Q: The target is a nucleotidyl transferase AbiEii/AbiGii toxin family protein from Actinomycetes: MQAAEKLHAYSRTYEGGRVSSRAKDLVDLALIAHLFTLDADQLRRAIEDEFAARATHKKPQHLPPSPEQWREPFGQLAAAVGLDRDLDVGRGAAAAMFDPILKHQIQAGTWSPETQQWTNITTS

The starting binder is an antibody Fv, numbered sequentially along each chain: VH: EVHLQQSGPELVKPGASVKMSCKTSGYTFTLHNLHWMKQSHGKSLEWIGGIYPGSGRATYNQKFKVRATLTVGRSSSTAYMDLRSLTSEDSAVYYCVRINELLRTYSAVWGAGTTVTVSS VL: DIVLTQSPGSLTVSLGQRATISCRASESVTFGRFSFMHWYQQKPGQSPKLLIYRGSNLSFGIPARFNGSGSGTDFALTINPVEADDVATYFCQQSLKTPLTFGGGTKLEIK

Here is the predicted structure of the unmutated complex.
Amino acid sequence: MQAAEKLHAYSRTYEGGRVSSRAKDLVDLALIAHLFTLDADQLRRAIEDEFAARATHKKPQHLPPSPEQWREPFGQLAAAVGLDRDLDVGRGAAAAMFDPILKHQIQAGTWSPETQQWTNITTS
Amino acid sequence: EVHLQQSGPELVKPGASVKMSCKTSGYTFTLHNLHWMKQSHGKSLEWIGGIYPGSGRATYNQKFKVRATLTVGRSSSTAYMDLRSLTSEDSAVYYCVRINELLRTYSAVWGAGTTVTVSS
Amino acid sequence: DIVLTQSPGSLTVSLGQRATISCRASESVTFGRFSFMHWYQQKPGQSPKLLIYRGSNLSFGIPARFNGSGSGTDFALTINPVEADDVATYFCQQSLKTPLTFGGGTKLEIK
Repeated sequence: MQAAEKLHAYSRTYEGGRVSSRAKDLVDLALIAHLFTLDADQLRRAIEDEFAARATHKKPQHLPPSPEQWREPFGQLAAAVGLDRDLDVGRGAAAAMFDPILKHQIQAGTWSPETQQWTNITTS
Repeated sequence: EVHLQQSGPELVKPGASVKMSCKTSGYTFTLHNLHWMKQSHGKSLEWIGGIYPGSGRATYNQKFKVRATLTVGRSSSTAYMDLRSLTSEDSAVYYCVRINELLRTYSAVWGAGTTVTVSS
Repeated sequence: DIVLTQSPGSLTVSLGQRATISCRASESVTFGRFSFMHWYQQKPGQSPKLLIYRGSNLSFGIPARFNGSGSGTDFALTINPVEADDVATYFCQQSLKTPLTFGGGTKLEIK
């Protein structure tokens, strides 16, 4: 539901946000990856609809990298919600969920927050 | 089930280097940090460092940064630690540990340890 | 570095009694509503075993006679009642900041 909105906010590439606000967007994506069972087709459509509706920037082809300067504010924000403080772990969790969709590597499947994997997949 | 299989004991001379391994199974190797801990006989534990296998990025305790190197082989799901310029104070058991921090839970899976003995 | 000071260094109790081990951190290891303090049991020749995570939560398969408490800088592990299988060394460990650090350990013995 909110996954597409958070991806759109995270992937904004121009200079308008504070480092802590940008790190918070990644914490939110990592939370979604740990909390929600998601359908691949529903997530794909929600992402396409969000980027069409809020055309401030182009849909990315992969989760954008996290600059090193986010490490400290990410760690504090992740700790506050009980996630791993390591920026790499947080980005890795979000990328494991979004990248297969953004790269069109799967057509159907179910995201398992428990195993951190797409399951029952049909590849594109 | 998560399993960490560490390499066997090492007997080395002062000034030498040792490279030990930690082969993992039962989880996605590239998504979780692996940590290395040192325990001298009868003593507490010291954190040497951690590595994120997805990127190969390592973070070190400053005490060990000059002499320790953490690496991974992604295709073999194996982490490595190279420890250089050994002295008798490096005689210890060395553990690899996978720490998994989920929203409201925390788990740590430890290898059985690699015993390093430095003798002249 | 966050220094963890355990007390006592060793503890001898009778079977069936309560044992309490304290761990004091040099700075708070509580952030938000989460305490980043963990407790391990280590028997001779074995790797450490996680008992308590995040201050007060039992790890999988750990008996309810183990109890963690505290917040901020002051934490305790209570074993009640103490059983023969509890003879071990116990360590606290914080994960809020790197380097990860451990307490000096407390040996528990039964008289």

Where do they meet?

A: The site centres on target residues Ala79 to Val89, where a loop carrying Asp84, Arg85 and Asp86 links two helices. It extends to the target's His34, Leu35, Ala96 and Pro113 to Gln117. Every structure and binding outcome here is a prediction, with no measurement behind it.

Q: Does VH E101Y tend to improve or spoil binding?

A: It greatly improves predicted binding and becomes the baseline. In CDR-H3, Glu101 lies against target Asp84, pairing like charges. Tyrosine keeps the packing without the charge, so relief of repulsion is a likely explanation. VH Leu103 also gains contact with target Leu31.

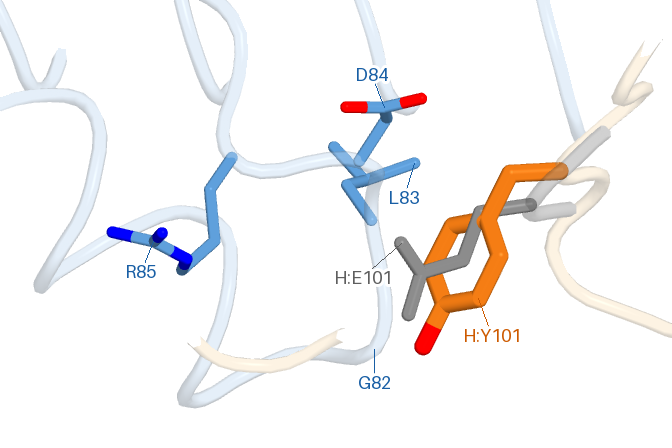
VH E101Y near target Leu83 and Asp84, with the old side chain gray, the new one orange and target residues blue. These views use one predicted model apiece and draw its polar contacts as dashes; the description keeps to bonds found in a majority of the models.

Q: If the VL F31Y mutant were built, would it beat the baseline?

A: Probably not; they are predicted to be even, so the baseline stays. Either ring at this CDR-L1 position rests on target Gln76, Ala79 and Ala80, and the hydroxyl finds no partner there.

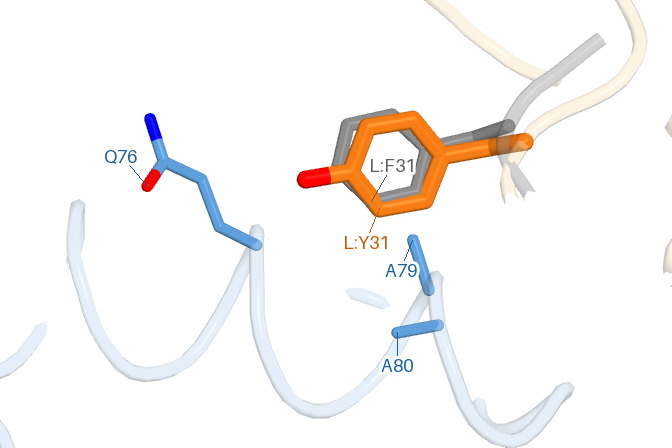
VL F31Y beside target Gln76, Ala79 and Ala80.

Q: Does VH N100R with VL F36Y/T98D improve binding?

A: Yes, in the prediction, and all three mutations carry forward. VH Asn100 has no steady target contact, whereas arginine hydrogen-bonds to the backbone of target Glu114. VL Tyr36 keeps phenylalanine's packing on target Ala79 and adds a hydrogen bond to its backbone. VL position 98 makes no lasting contact either way. Both new bonds may help, but this mutant cannot separate them.

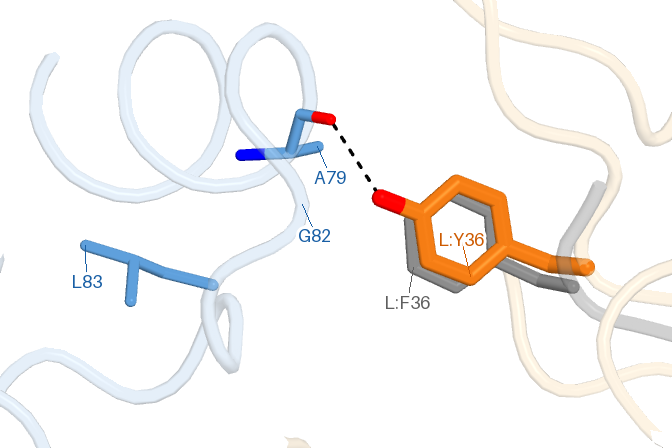
VL F36Y with target Ala79, Gly82 and Leu83.

Q: Is VH N33H/Y52T with VL F34T likely to help or hurt?

A: It is predicted to hurt badly and is dropped. In CDR-H2, Tyr52 covers target Asp88 and Val89 and bonds to the Asp88 backbone. Threonine bonds to Asp86 instead and loses Val89. VH His33 bonds to target Asp84 where asparagine bonds to Asp86. VL Phe34 spans target Ala80 to Gly82, while threonine only grazes Gly82. Lost aromatic packing plausibly outweighs the new polar contacts.

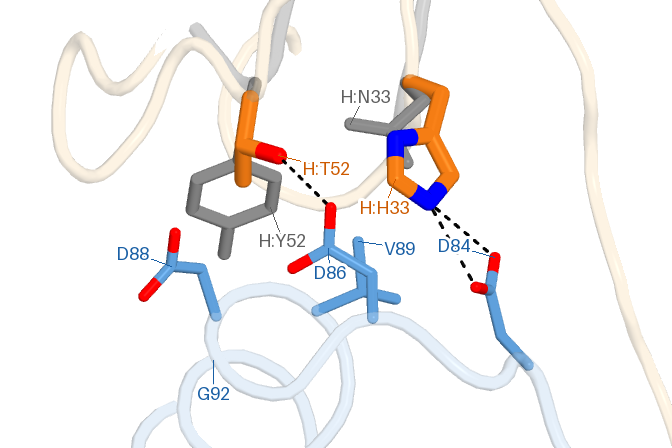
VH N33H/Y52T near target Asp84, Asp86, Asp88 and Val89.

Q: Would VH Y52R alone outdo the baseline?

A: Probably not; it is expected to fall far short. Arginine might seem suited to target Asp88, but the mutant has no reliably modelled pose, so contacts cannot explain the loss. Tyrosine stays.

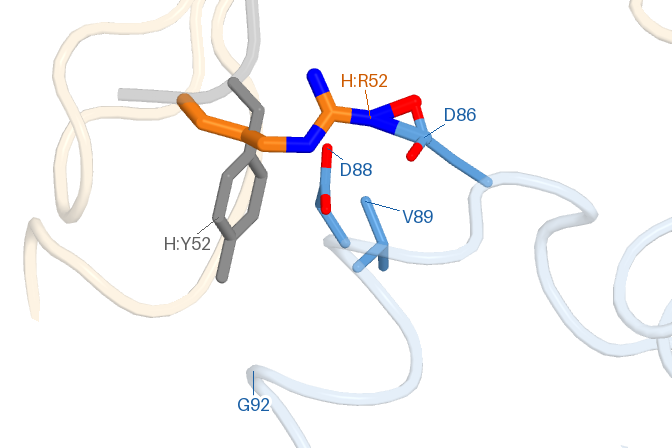
VH Y52R near target Asp86, Asp88 and Val89.

Q: Does VH N33H/Y101E with VL F34L strengthen binding?

A: No, predicted binding is much worse. VH His33 keeps a hydrogen bond to target Asp86, but Glu101 again puts negative charge beside target Asp84. VL Leu34 reaches target Gly82 while giving up Ala80 and Val81. Repulsion and reduced packing could both contribute.

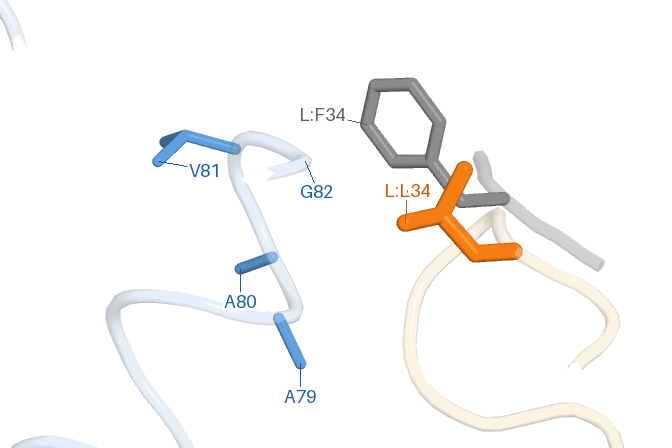
VL F34L beside target Ala79 to Gly82.

Q: Which way does VH L31S with VL L96D tend to move binding?

A: Sharply downward, as modelled. In CDR-H1, Leu31 sits on target Gly92 and Ala96, whereas serine merely brushes Val89. In CDR-L3, Asp96 keeps the backbone hydrogen bond to target Arg85 and adds a salt bridge, which apparently cannot make up for the lost hydrophobic contact.

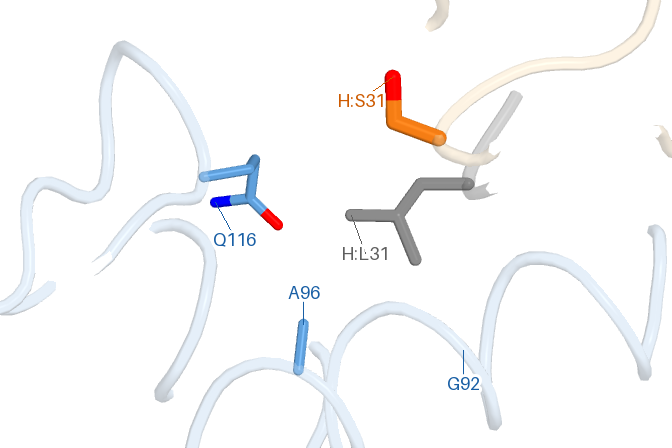
VH L31S with target Gly92, Ala96 and Gln116.

Q: Assuming VH L31Y/Y52F/L103R were made, would it bind better than the baseline?

A: Probably not; it is computed to be far weaker. VH Tyr31 keeps target Ala96 but loses Gly92. VH Phe52 packs as before, yet lacks the hydroxyl to bond to the target's Asp88 backbone. VH Arg103 keeps target Leu35 and bonds to the Val81 backbone, but surrenders leucine's contacts with target Leu31 and Leu83. Any of these losses could matter.

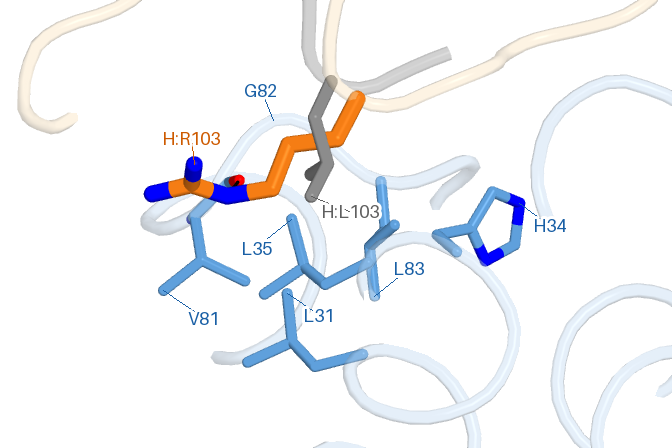
VH L103R among target Leu31, Leu35, Val81 and Leu83.

Q: Does VH L102R with VL F31A improve binding?

A: Yes, predicted binding improves, and this becomes the baseline. VH Leu102 only skims target His34 and Gly82, while arginine forms a salt bridge with target Glu114 and bonds to its backbone. VL Ala31 keeps target Ala79 but loses Gln76 and Ala80. The charge pairing is a plausible benefit, though neither mutation appears alone.

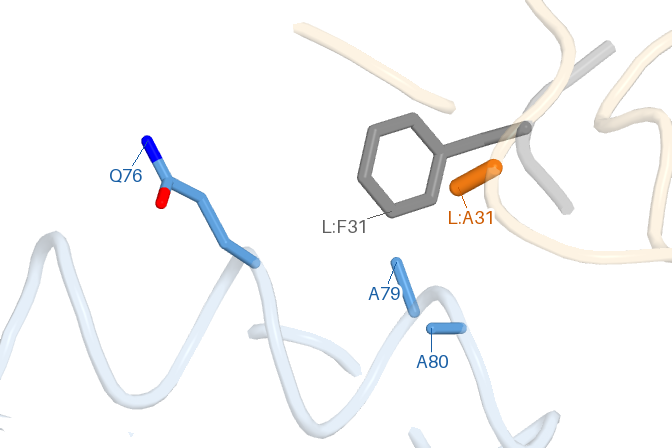
VL F31A beside target Gln76, Ala79 and Ala80.

Q: Does VH R100S tend to help binding or spoil it?

A: It tends to spoil it in the prediction, so arginine stays. Serine loses the hydrogen bond to the target's Glu114 backbone, presumably because it is too short. This single change supports a contribution from VH Arg100 itself.

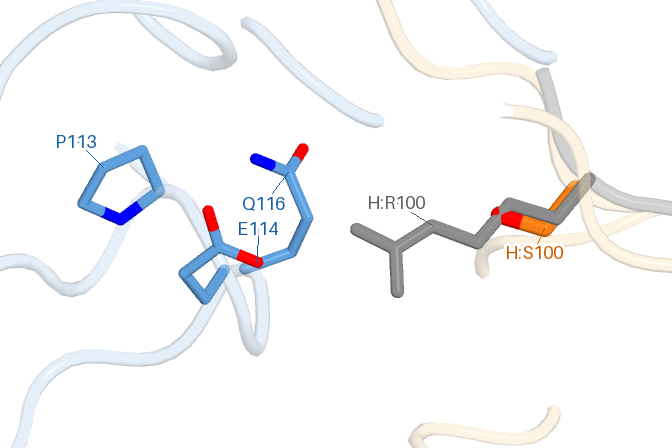
VH R100S near target Pro113, Glu114 and Gln116.

Q: Would a VH S55T mutant beat the baseline?

A: Probably not; they are modelled as about equal, and serine stays. Both small CDR-H2 side chains make only glancing contact with target Asp88.

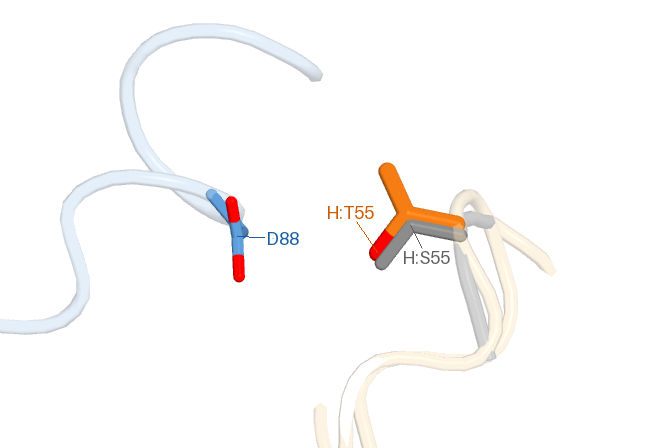
VH S55T beside target Asp88.

Q: Does VH Y106V improve binding?

A: No, it is predicted to be roughly neutral and is not kept. Neither residue at this CDR-H3 position touches the target consistently.

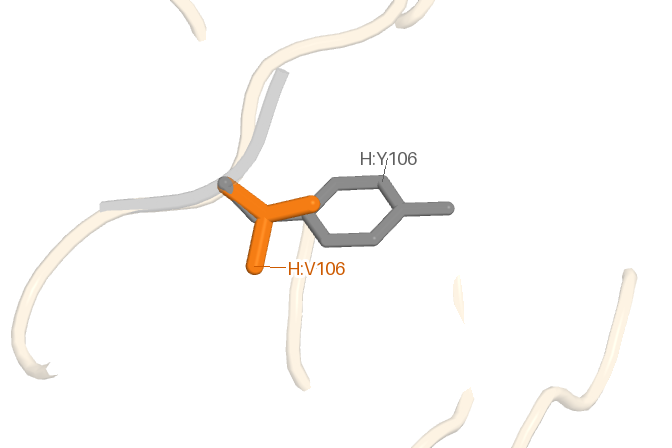
VH Y106V, with no target residue close enough to draw.

Q: Is VH L31D with VL F34Y likely to strengthen or weaken binding?

A: It is expected to weaken it greatly. VL Tyr34 preserves the packing on target Ala80 to Gly82, but VH Asp31 leaves target Ala96 and hardly reaches Val89. VH Thr28, Tyr52 and Arg100 also lose their hydrogen bonds to the target. A charge at a hydrophobic contact may unsettle the wider interface, although the tyrosine cannot be cleared.

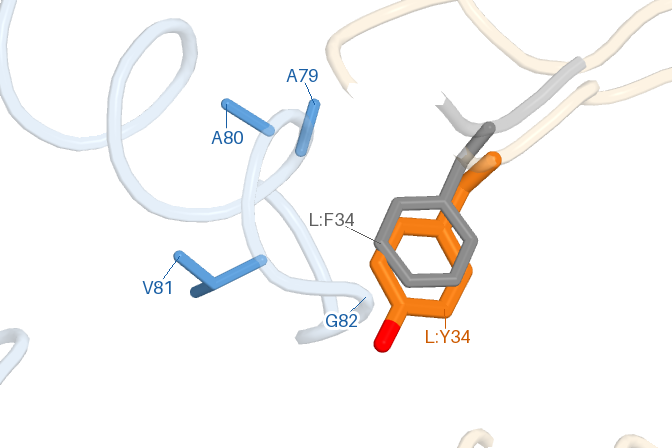
VL F34Y beside target Ala79 to Gly82.

Q: If VH Y52W/Y101R with VL F34L were built, would it come out ahead?

A: Probably not; the prediction puts it far behind. VH Trp52 keeps the packing but loses the bond to the target's Asp88 backbone. VH Arg101 gains a salt bridge with target Asp84 while losing Leu83. VL Leu34 retains only target Val81, and VH Leu31 comes off target Ala96. Added charge pairing seems unable to offset these losses.

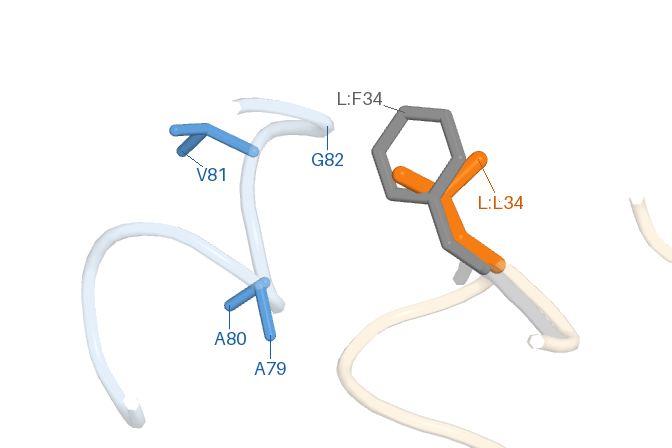
VL F34L with target Ala80, Val81 and Gly82.

Q: Does VH R102L with VL Y36F/L96V improve binding?

A: No, it makes predicted binding worse. VH Leu102 gives up the salt bridge and hydrogen bond to target Glu114, and VL Phe36 loses the bond to the target's Ala79 backbone. VL Val96 still bonds to target Arg85 through its own backbone, so the other two mutations are the likelier causes.

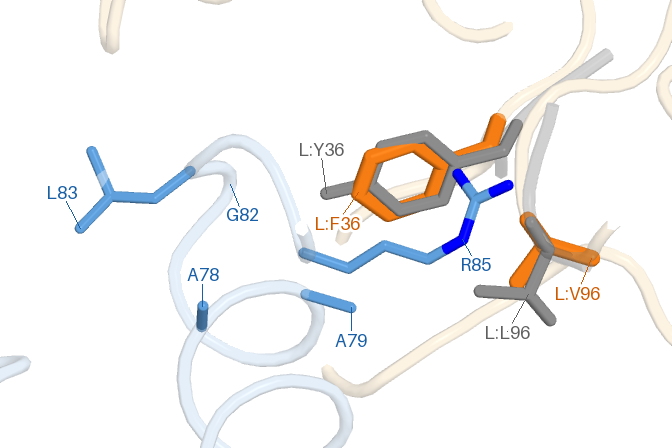
VL Y36F/L96V near target Ala79, Gly82 and Arg85.

Q: Which design is best overall?

A: The one carrying VH N100R/E101Y/L102R and VL F31A/F36Y/T98D. Its interface is modelled with confidence, and it is predicted to bind far better than the start: VH: EVHLQQSGPELVKPGASVKMSCKTSGYTFTLHNLHWMKQSHGKSLEWIGGIYPGSGRATYNQKFKVRATLTVGRSSSTAYMDLRSLTSEDSAVYYCVRIRYRLRTYSAVWGAGTTVTVSS VL: DIVLTQSPGSLTVSLGQRATISCRASESVTAGRFSYMHWYQQKPGQSPKLLIYRGSNLSFGIPARFNGSGSGTDFALTINPVEADDVATYFCQQSLKDPLTFGGGTKLEIK

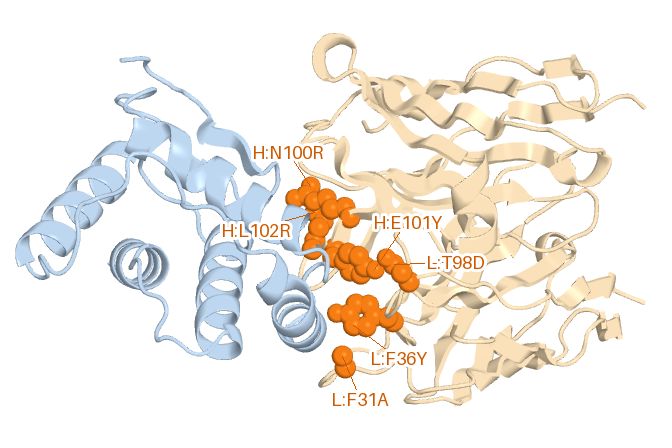
The final complex, with the target pale blue, the binder pale orange and side chains that differ from the start as orange spheres.

Q: What does this target want from a binder?

A: In CDR-H3, the predictions favor tyrosine at VH 101 against target Leu83 and Asp84, and arginine at VH 100 reaching the target's Glu114 backbone. They also favor keeping VH Tyr52, whose ring and hydroxyl suit target Asp88 and Val89. Single mutations support these choices.

Combined mutations suggest arginine at VH 102 for target Glu114, leucines at VH 31 and 103 for hydrophobic patches, an aromatic ring at VL 34 over target Ala80 to Gly82, and tyrosine at VL 36 for the target's Ala79 backbone. VL 31, VH 55 and VH 106 appear more tolerant. The predictions disfavor placing an acid beside target Asp84, and trading established hydrophobic packing for new polar contacts, even salt bridges.